Target, Immunity protein 50: MRITLTALHSDPSSALWVDFRCAFGEGRGQWLGAPPQVAQEHEVELSLEDEFRWQHNLWASAGPEPQMTRDKDGLHITGQLLQVDEDGGAALAIGASIILLSVQGCTRPLPGFISLLARQVSLQPLAL

Starting minibinder: LSEKLRRAVRVRARLFLTQEFGPGYSRARLRSFERVLEAIAEREGRLTHLQALRAFEAWLARQ

Computed backbone of the complex, before any changes:
Amino acid sequence: MRITLTALHSDPSSALWVDFRCAFGEGRGQWLGAPPQVAQEHEVELSLEDEFRWQHNLWASAGPEPQMTRDKDGLHITGQLLQVDEDGGAALAIGASIILLSVQGCTRPLPGFISLLARQVSLQPLAL
Amino acid sequence: LSEKLRRAVRVRARLFLTQEFGPGYSRARLRSFERVLEAIAEREGRLTHLQALRAFEAWLARQ
Repeated sequence: MRITLTALHSDPSSALWVDFRCAFGEGRGQWLGAPPQVAQEHEVELSLEDEFRWQHNLWASAGPEPQMTRDKDGLHITGQLLQVDEDGGAALAIGASIILLSVQGCTRPLPGFISLLARQVSLQPLAL
Repeated sequence: LSEKLRRAVRVRARLFLTQEFGPGYSRARLRSFERVLEAIAEREGRLTHLQALRAFEAWLARQ
């Protein structure tokens, strides 16, 4: 996923959090690379470490528009849930990007459009 | 290999095989491609979608 950094935030634990914009809107996540600068463009792998539970923090969406927004509660994503394996391992498409996540209790037919609220978001910068 | 990386290998391998061969792909193909992804994950300490895509294209060309 191609992103542009719009803000940097440090916390007392020395974790670096970034605000970013992308083709689908705006986001926020923990930066796992060398310290970046605002306005830099990066290709990243976005990861969601949350445990997603159907009807709690992940639910059906009408779709089909991929969307990403951030607010005080966390990162909101709308995308297409492609598969959920027996162990809960799942793949979510947002545009051409694939996000891996853990999902419990999903009973809807797949593929299907979903929305989620994530609080444990990380960004791994990629070497191109 | 961590449990997180093993899960990532399984999810990515099944995704590419389903896309190429449908849900009826053979278990032999799954194991063959999983071994390729496991080697990448062990060497790199991570497994990205782009790494898995490139590996799938190379593996598919050998089929």

All structures and effects on binding described here are computed, so they are plausible estimates rather than measurements.

## Variant 1: R7H

Binding with R7H is predicted to worsen sharply. In the starting design, R7 on binder helix 1 hydrogen-bonds to the backbone of target D87 and to target S102, and rests against target G89. With histidine, the binder has no reliable placement, possibly because the shorter side chain cannot span these partners. The starting design remains the current lead.

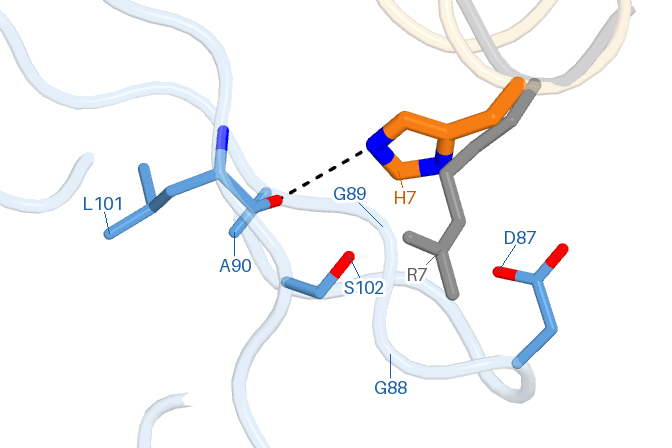
R7H, with the old side chain in gray, the new one in orange and target residues, including D87, G89 and S102, in blue. These views use one predicted model apiece and draw its polar contacts as dashes; some don't hold up in repeat predictions, and the text doesn't count them.

## Variant 2: V11A

Against the current lead, V11A gives far weaker predicted binding. V11 on helix 1 sits against target G89 and L100 and makes a backbone hydrogen bond to target Q83. Alanine could keep a backbone bond, so the failure to dock convincingly suggests that the nonpolar bulk of valine matters.

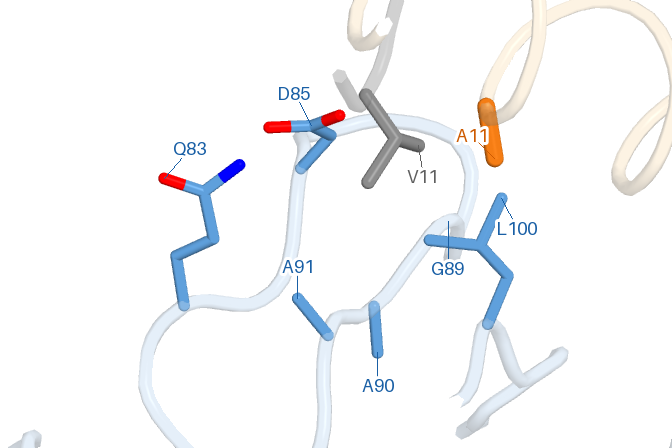
V11A beside target Q83, G89, A91 and L100.

## Variant 3: R14T/T48E

There is reason to expect that R14T/T48E makes binding much weaker. In the lead, R14 on helix 1 forms a salt bridge with target D85, and loop residue T48 lies against target E45 and L126. The variant has no dependable pose. It removes a favorable charge pair and puts an acid near E45, and either change could be responsible.

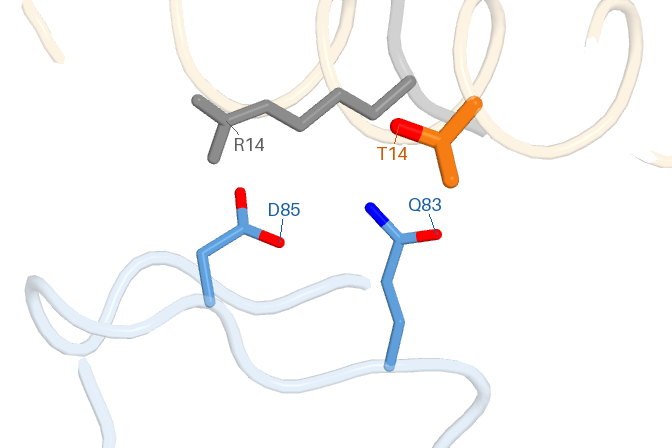
R14T near target Q83 and D85, with the variant laid onto the earlier design's pose.

## Variant 4: H49Q

Predicted binding improves with H49Q. At this helix 3 position, glutamine keeps both of histidine's interactions, a backbone hydrogen bond to target E45 and packing against target I98, while binder T48 loses contact with target L126. The contacts do not explain the gain, although a flexible amide may fit more easily than a rigid ring. This variant becomes the current lead.

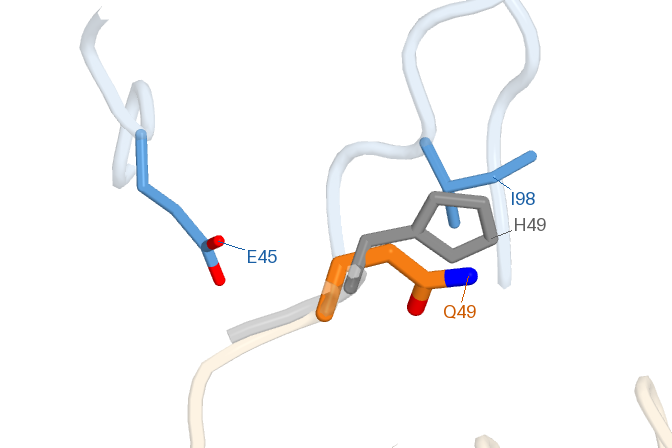
H49Q with target E45 and I98.

## Variant 5: E34M/V36A

Relative to the current lead, E34M/V36A is modelled as the stronger binder. Neither helix 2 position touches the target consistently, before or after. Elsewhere, binder Q49 gains hydrogen bonds to the backbone of target A96 and I98, along with packing against target S97. Target D87 loses its salt bridge to binder R10, but is also relieved of the nearby like charge of binder E3.

The benefit is presumably indirect, perhaps through how the helices settle together, and cannot be assigned to either replacement alone. Both are carried forward with H49Q.

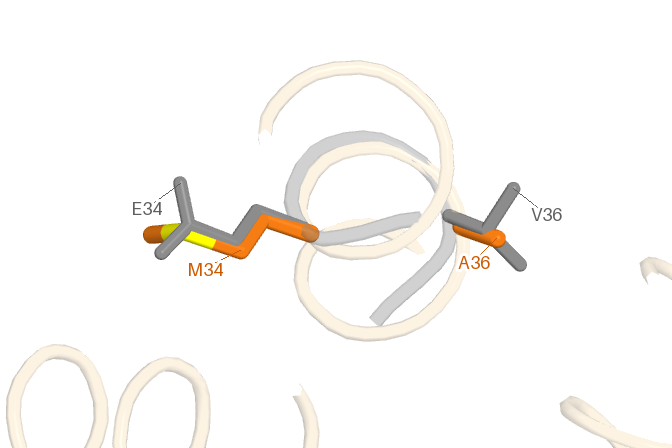
E34M/V36A on the binder, with no target residue close enough to be drawn.

## Variant 6: L50W

L50W is expected to make binding much weaker. L50 on helix 3 has no persistent target contact, whereas tryptophan reaches target L126. In exchange, binder T48 leaves target E45, and binder Q49 loses its hydrogen bond to target A96 and its contact with target S97. The large ring appears to gain its contact at the expense of its neighbors.

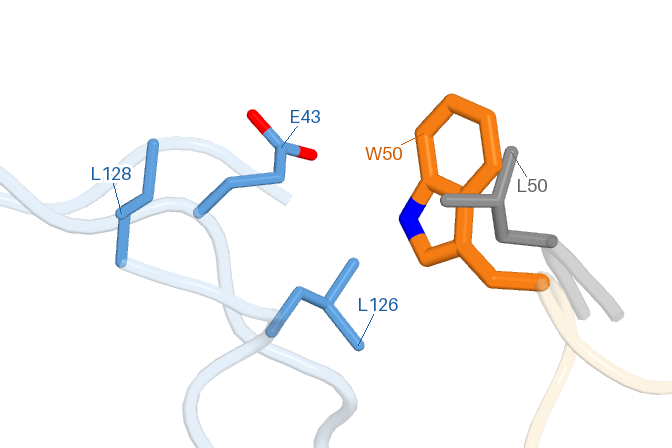
L50W near target E43, L126 and L128.

## Variant 7: R7W/Q49E

Computed binding with R7W/Q49E worsens greatly, and no credible pose emerges. In the lead, binder R7 lies against target D87, while binder Q49 hydrogen-bonds to the backbone of target A96 and I98. Tryptophan removes a positive charge beside an acid, and glutamate lacks the amide's ability to donate hydrogen bonds. Either could account for the loss.

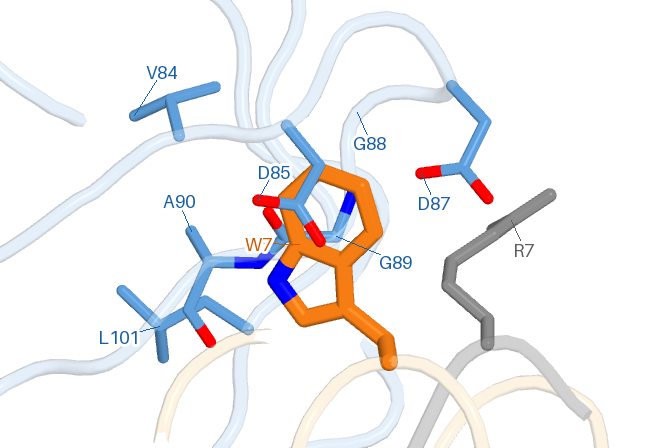
R7W near target D85, D87 and G89, with the variant superimposed on the earlier design's pose.

## Variant 8: A8L

Compared with the current lead, A8L is predicted to bind far more weakly. A8 on helix 1 only grazes target L100, but leucine presses against target L100, L101 and S102, and the binder shifts. Binder K4 gains a hydrogen bond to the backbone of target E49 and a salt bridge with target E51, and binder R10 pairs again with target D87.

However, binder V11 loses its packing against target A91 and L100, and binder R12 loses its salt bridge with target E45. The added bulk probably levers the helix away from contacts worth more than those it gains.

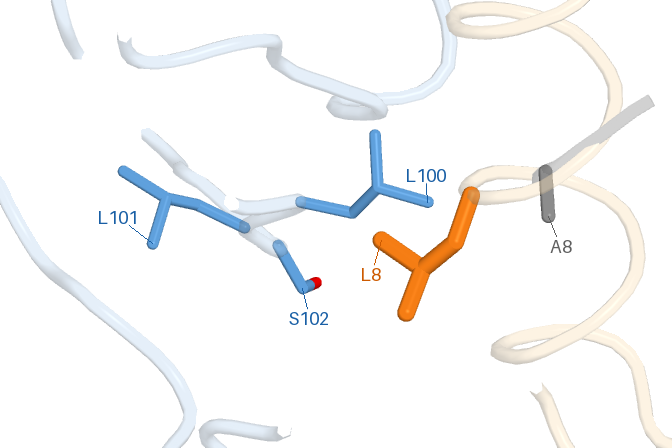
A8L against target L100, L101 and S102.

## Variant 9: R14H

There is reason to expect that R14H weakens binding severely. Binder R14 both leans on target D85 and forms a salt bridge with it, and the histidine variant cannot be placed with confidence. Histidine is shorter and mostly neutral, which likely makes it a poor partner for the aspartate.

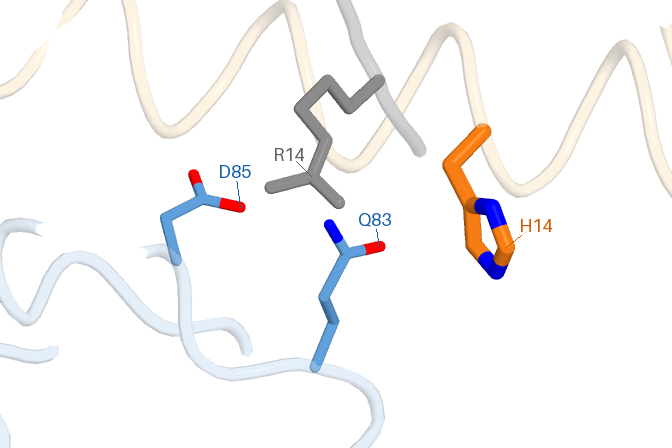
R14H beside target Q83 and D85.

## Variant 10: R14Y

Binding with R14Y is predicted to fall steeply, again without a settled pose. Tyrosine offers a large surface and a hydroxyl, but no positive charge for target D85. Together with R14H, this suggests that a ring cannot substitute for the charge and flexible reach of arginine.

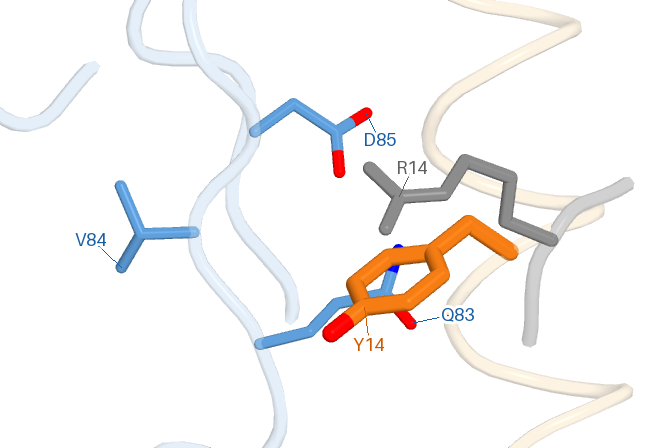
R14Y near target Q83, V84 and D85, with the variant overlaid on the earlier design's pose.

## Variant 11: T48V/Q49H

Against the current lead, T48V/Q49H has much weaker modelled binding. Binder V48 keeps the contact with target E45 and adds target L126. The restored H49 still touches target I98 but lacks glutamine's hydrogen bonds and its contact with target S97. The pose moves, and binder L15 separates from target L82. The result agrees with the earlier preference for glutamine, although valine may also contribute.

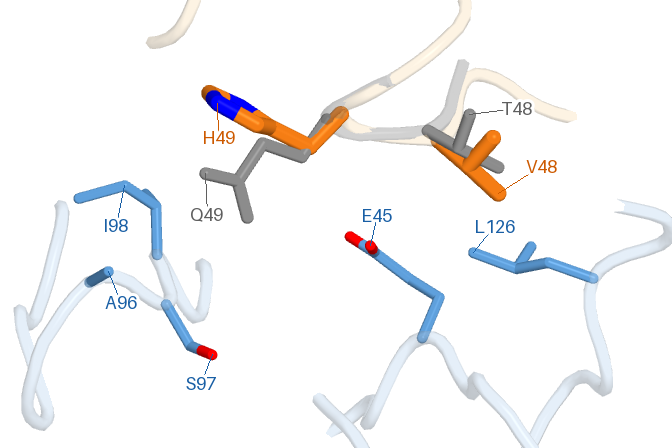
T48V/Q49H with target E45, A96, S97, I98 and L126.

## Variant 12: A8M/L50V

A8M/L50V is expected to weaken binding greatly. Binder M8 reaches target L100 and L101, and binder V50 meets target E45 and Q124, where the old residues made little or no contact. Binder K4, R7 and R10 also gain interactions. As with L50W, however, binder T48 loses target E45, and binder Q49 loses target A96 and S97. The new contacts apparently do not compensate, though the roles of the two replacements cannot be separated.

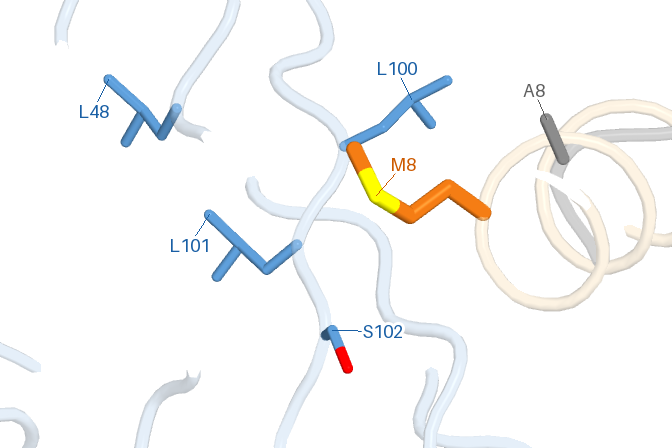
A8M among target L48, L100, L101 and S102.

## Variant 13: R7G

Predicted binding with R7G worsens drastically, and the binder's position becomes uncertain. Glycine removes the side chain that lies against target D87 and may also destabilize helix 1. Since histidine fares poorly too, the position probably depends on arginine's length and charge.

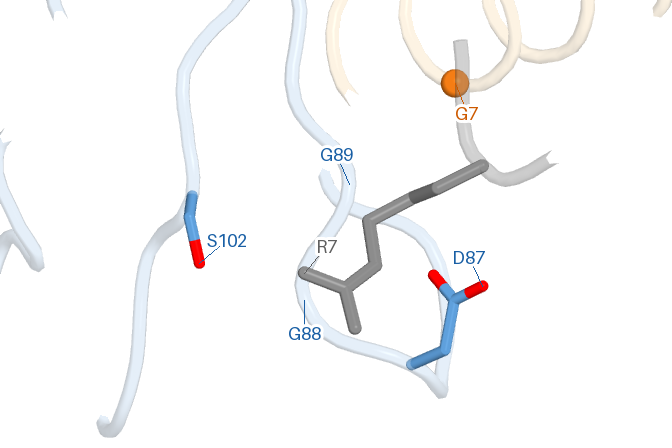
R7G near target D87, G88, G89 and S102, with the variant laid onto the earlier design's pose.

## Variant 14: R12Y

Compared with the current lead, R12Y gives stronger predicted binding. R12 on helix 1 forms a salt bridge with target E45 and rests on target L100. Tyrosine keeps both partners, exchanging the salt bridge for a hydrogen bond. Its ring may cover the leucine better while its hydroxyl satisfies the glutamate. R12Y joins E34M/V36A/H49Q in the current lead.

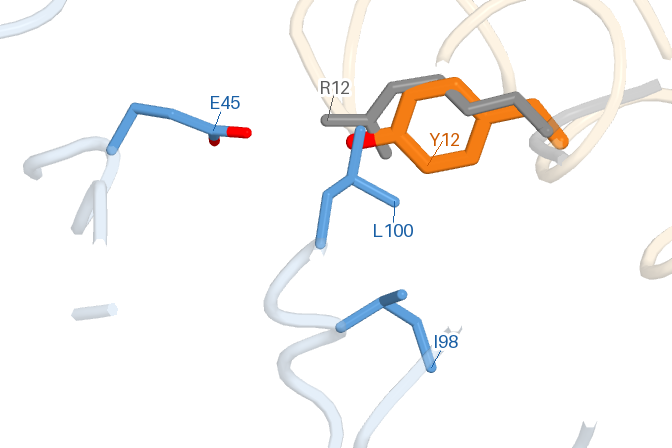
R12Y with target E45, I98 and L100.

## Variant 15: K4E

There is reason to expect that K4E makes binding far weaker. K4, near the start of helix 1, forms a salt bridge with target E49, and the variant yields no trustworthy pose. Reversing the charge presumably turns that attraction into repulsion.

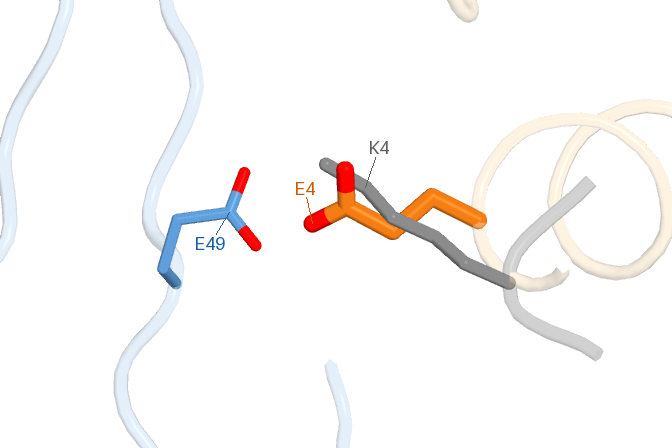
K4E near target E49, with the variant superimposed on the earlier design's pose.

## Variant 16: L15K

Binding with L15K is computed to worsen sharply. L15 on helix 1 covers the hydrophobic target residues L82 and I98, and with lysine the binder finds no clear placement. Burying a charged amine against this patch is likely to be costly.

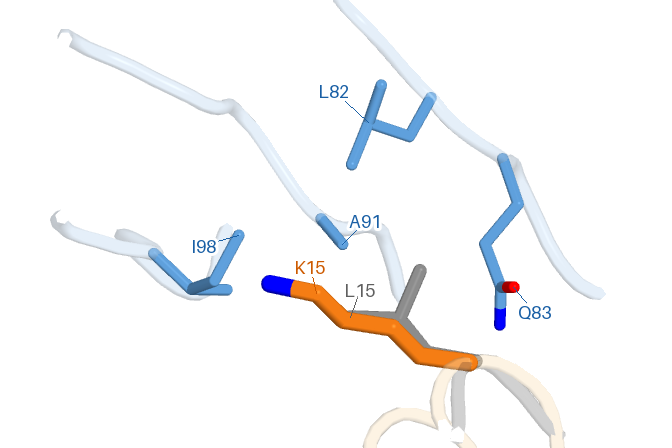
L15K near target L82, A91 and I98, with the variant overlaid on the earlier design's pose.

## Variant 17: A8V/R46D

Relative to the current lead, A8V/R46D is predicted to bind much more weakly and has no reliable pose. Binder A8 only brushes target L100, as binder loop residue R46 does target Q124, so lost contacts explain little. Valine may crowd the interface, as leucine seems to, or aspartate may be repelled by this acidic face of the target.

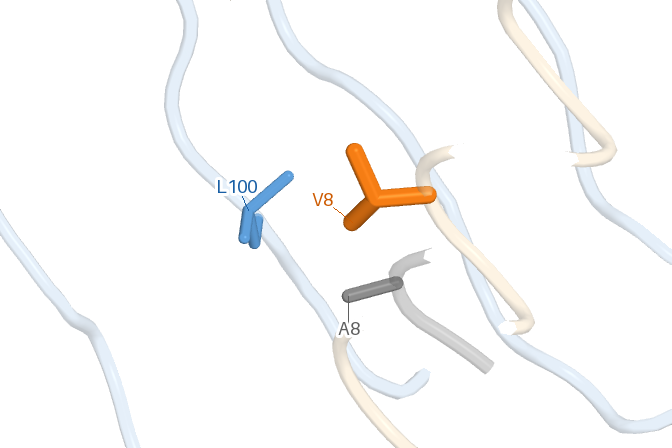
A8V beside target L100.

## Variant 18: R7H/L15S

R7H/L15S is expected to make binding far weaker, and the binder is not placed convincingly. In the lead, binder R7 contacts target D87 and hydrogen-bonds to target S102, while binder L15 lies on target L82 and I98. R7H alone is very damaging in the starting design, so the separate cost of a small, polar serine on the hydrophobic patch is unknown.

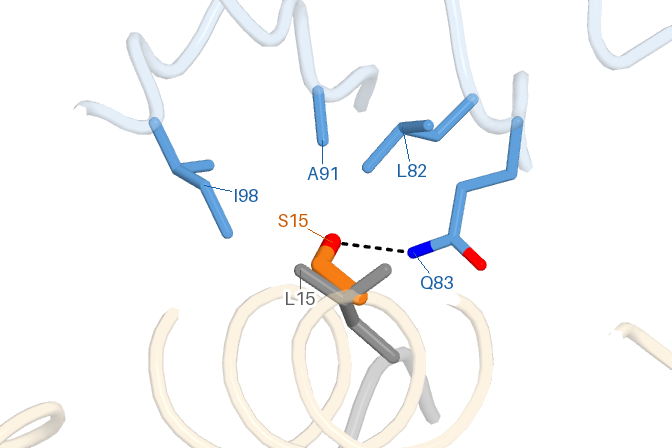
L15S with target L82, Q83, A91 and I98.

## Final design

The best design overall carries R12Y/E34M/V36A/H49Q. Its interface is modelled with confidence, and its predicted binding is far stronger than that of the starting design.

Final sequence: LSEKLRRAVRVYARLFLTQEFGPGYSRARLRSFMRALEAIAEREGRLTQLQALRAFEAWLARQ

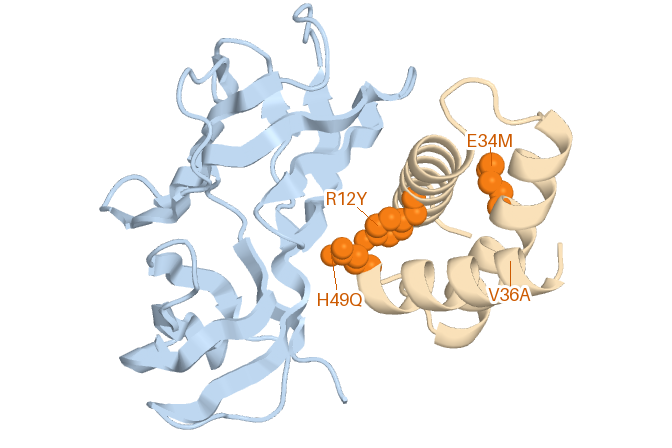
The whole final complex, with the target in pale blue, the binder in pale orange and the side chains that differ from the start as orange spheres.

## What the predictions favor

The predictions favor a binder whose helix 1 lays nonpolar side chains across the target's strands. Binder V11 covers target G89, A90, A91 and L100, and binder L15 covers target L82 and I98. At binder position 12, tyrosine is preferred to arginine for engaging target L100 and E45 together.

Around this core, the target's acids call for long, positive side chains: binder K4 for target E49, and binder R7 beside target D87 and S102. Arginine is also favored at binder position 14, although its salt bridge to target D85 is not among the final design's steady contacts. On helix 3, glutamine at position 49 provides a second anchor by hydrogen-bonding to the backbone of target A96 and I98, bonds that appear once helix 2 carries M34 and A36.

The predictions argue against removing or reversing the positive charges at binder positions 4, 7 and 14, shrinking V11, or placing a charge at position 15. Position 8 is best kept small and position 50 left as leucine, because new contacts at these sites come with losses around the V11 or Q49 anchors and with much weaker predicted binding.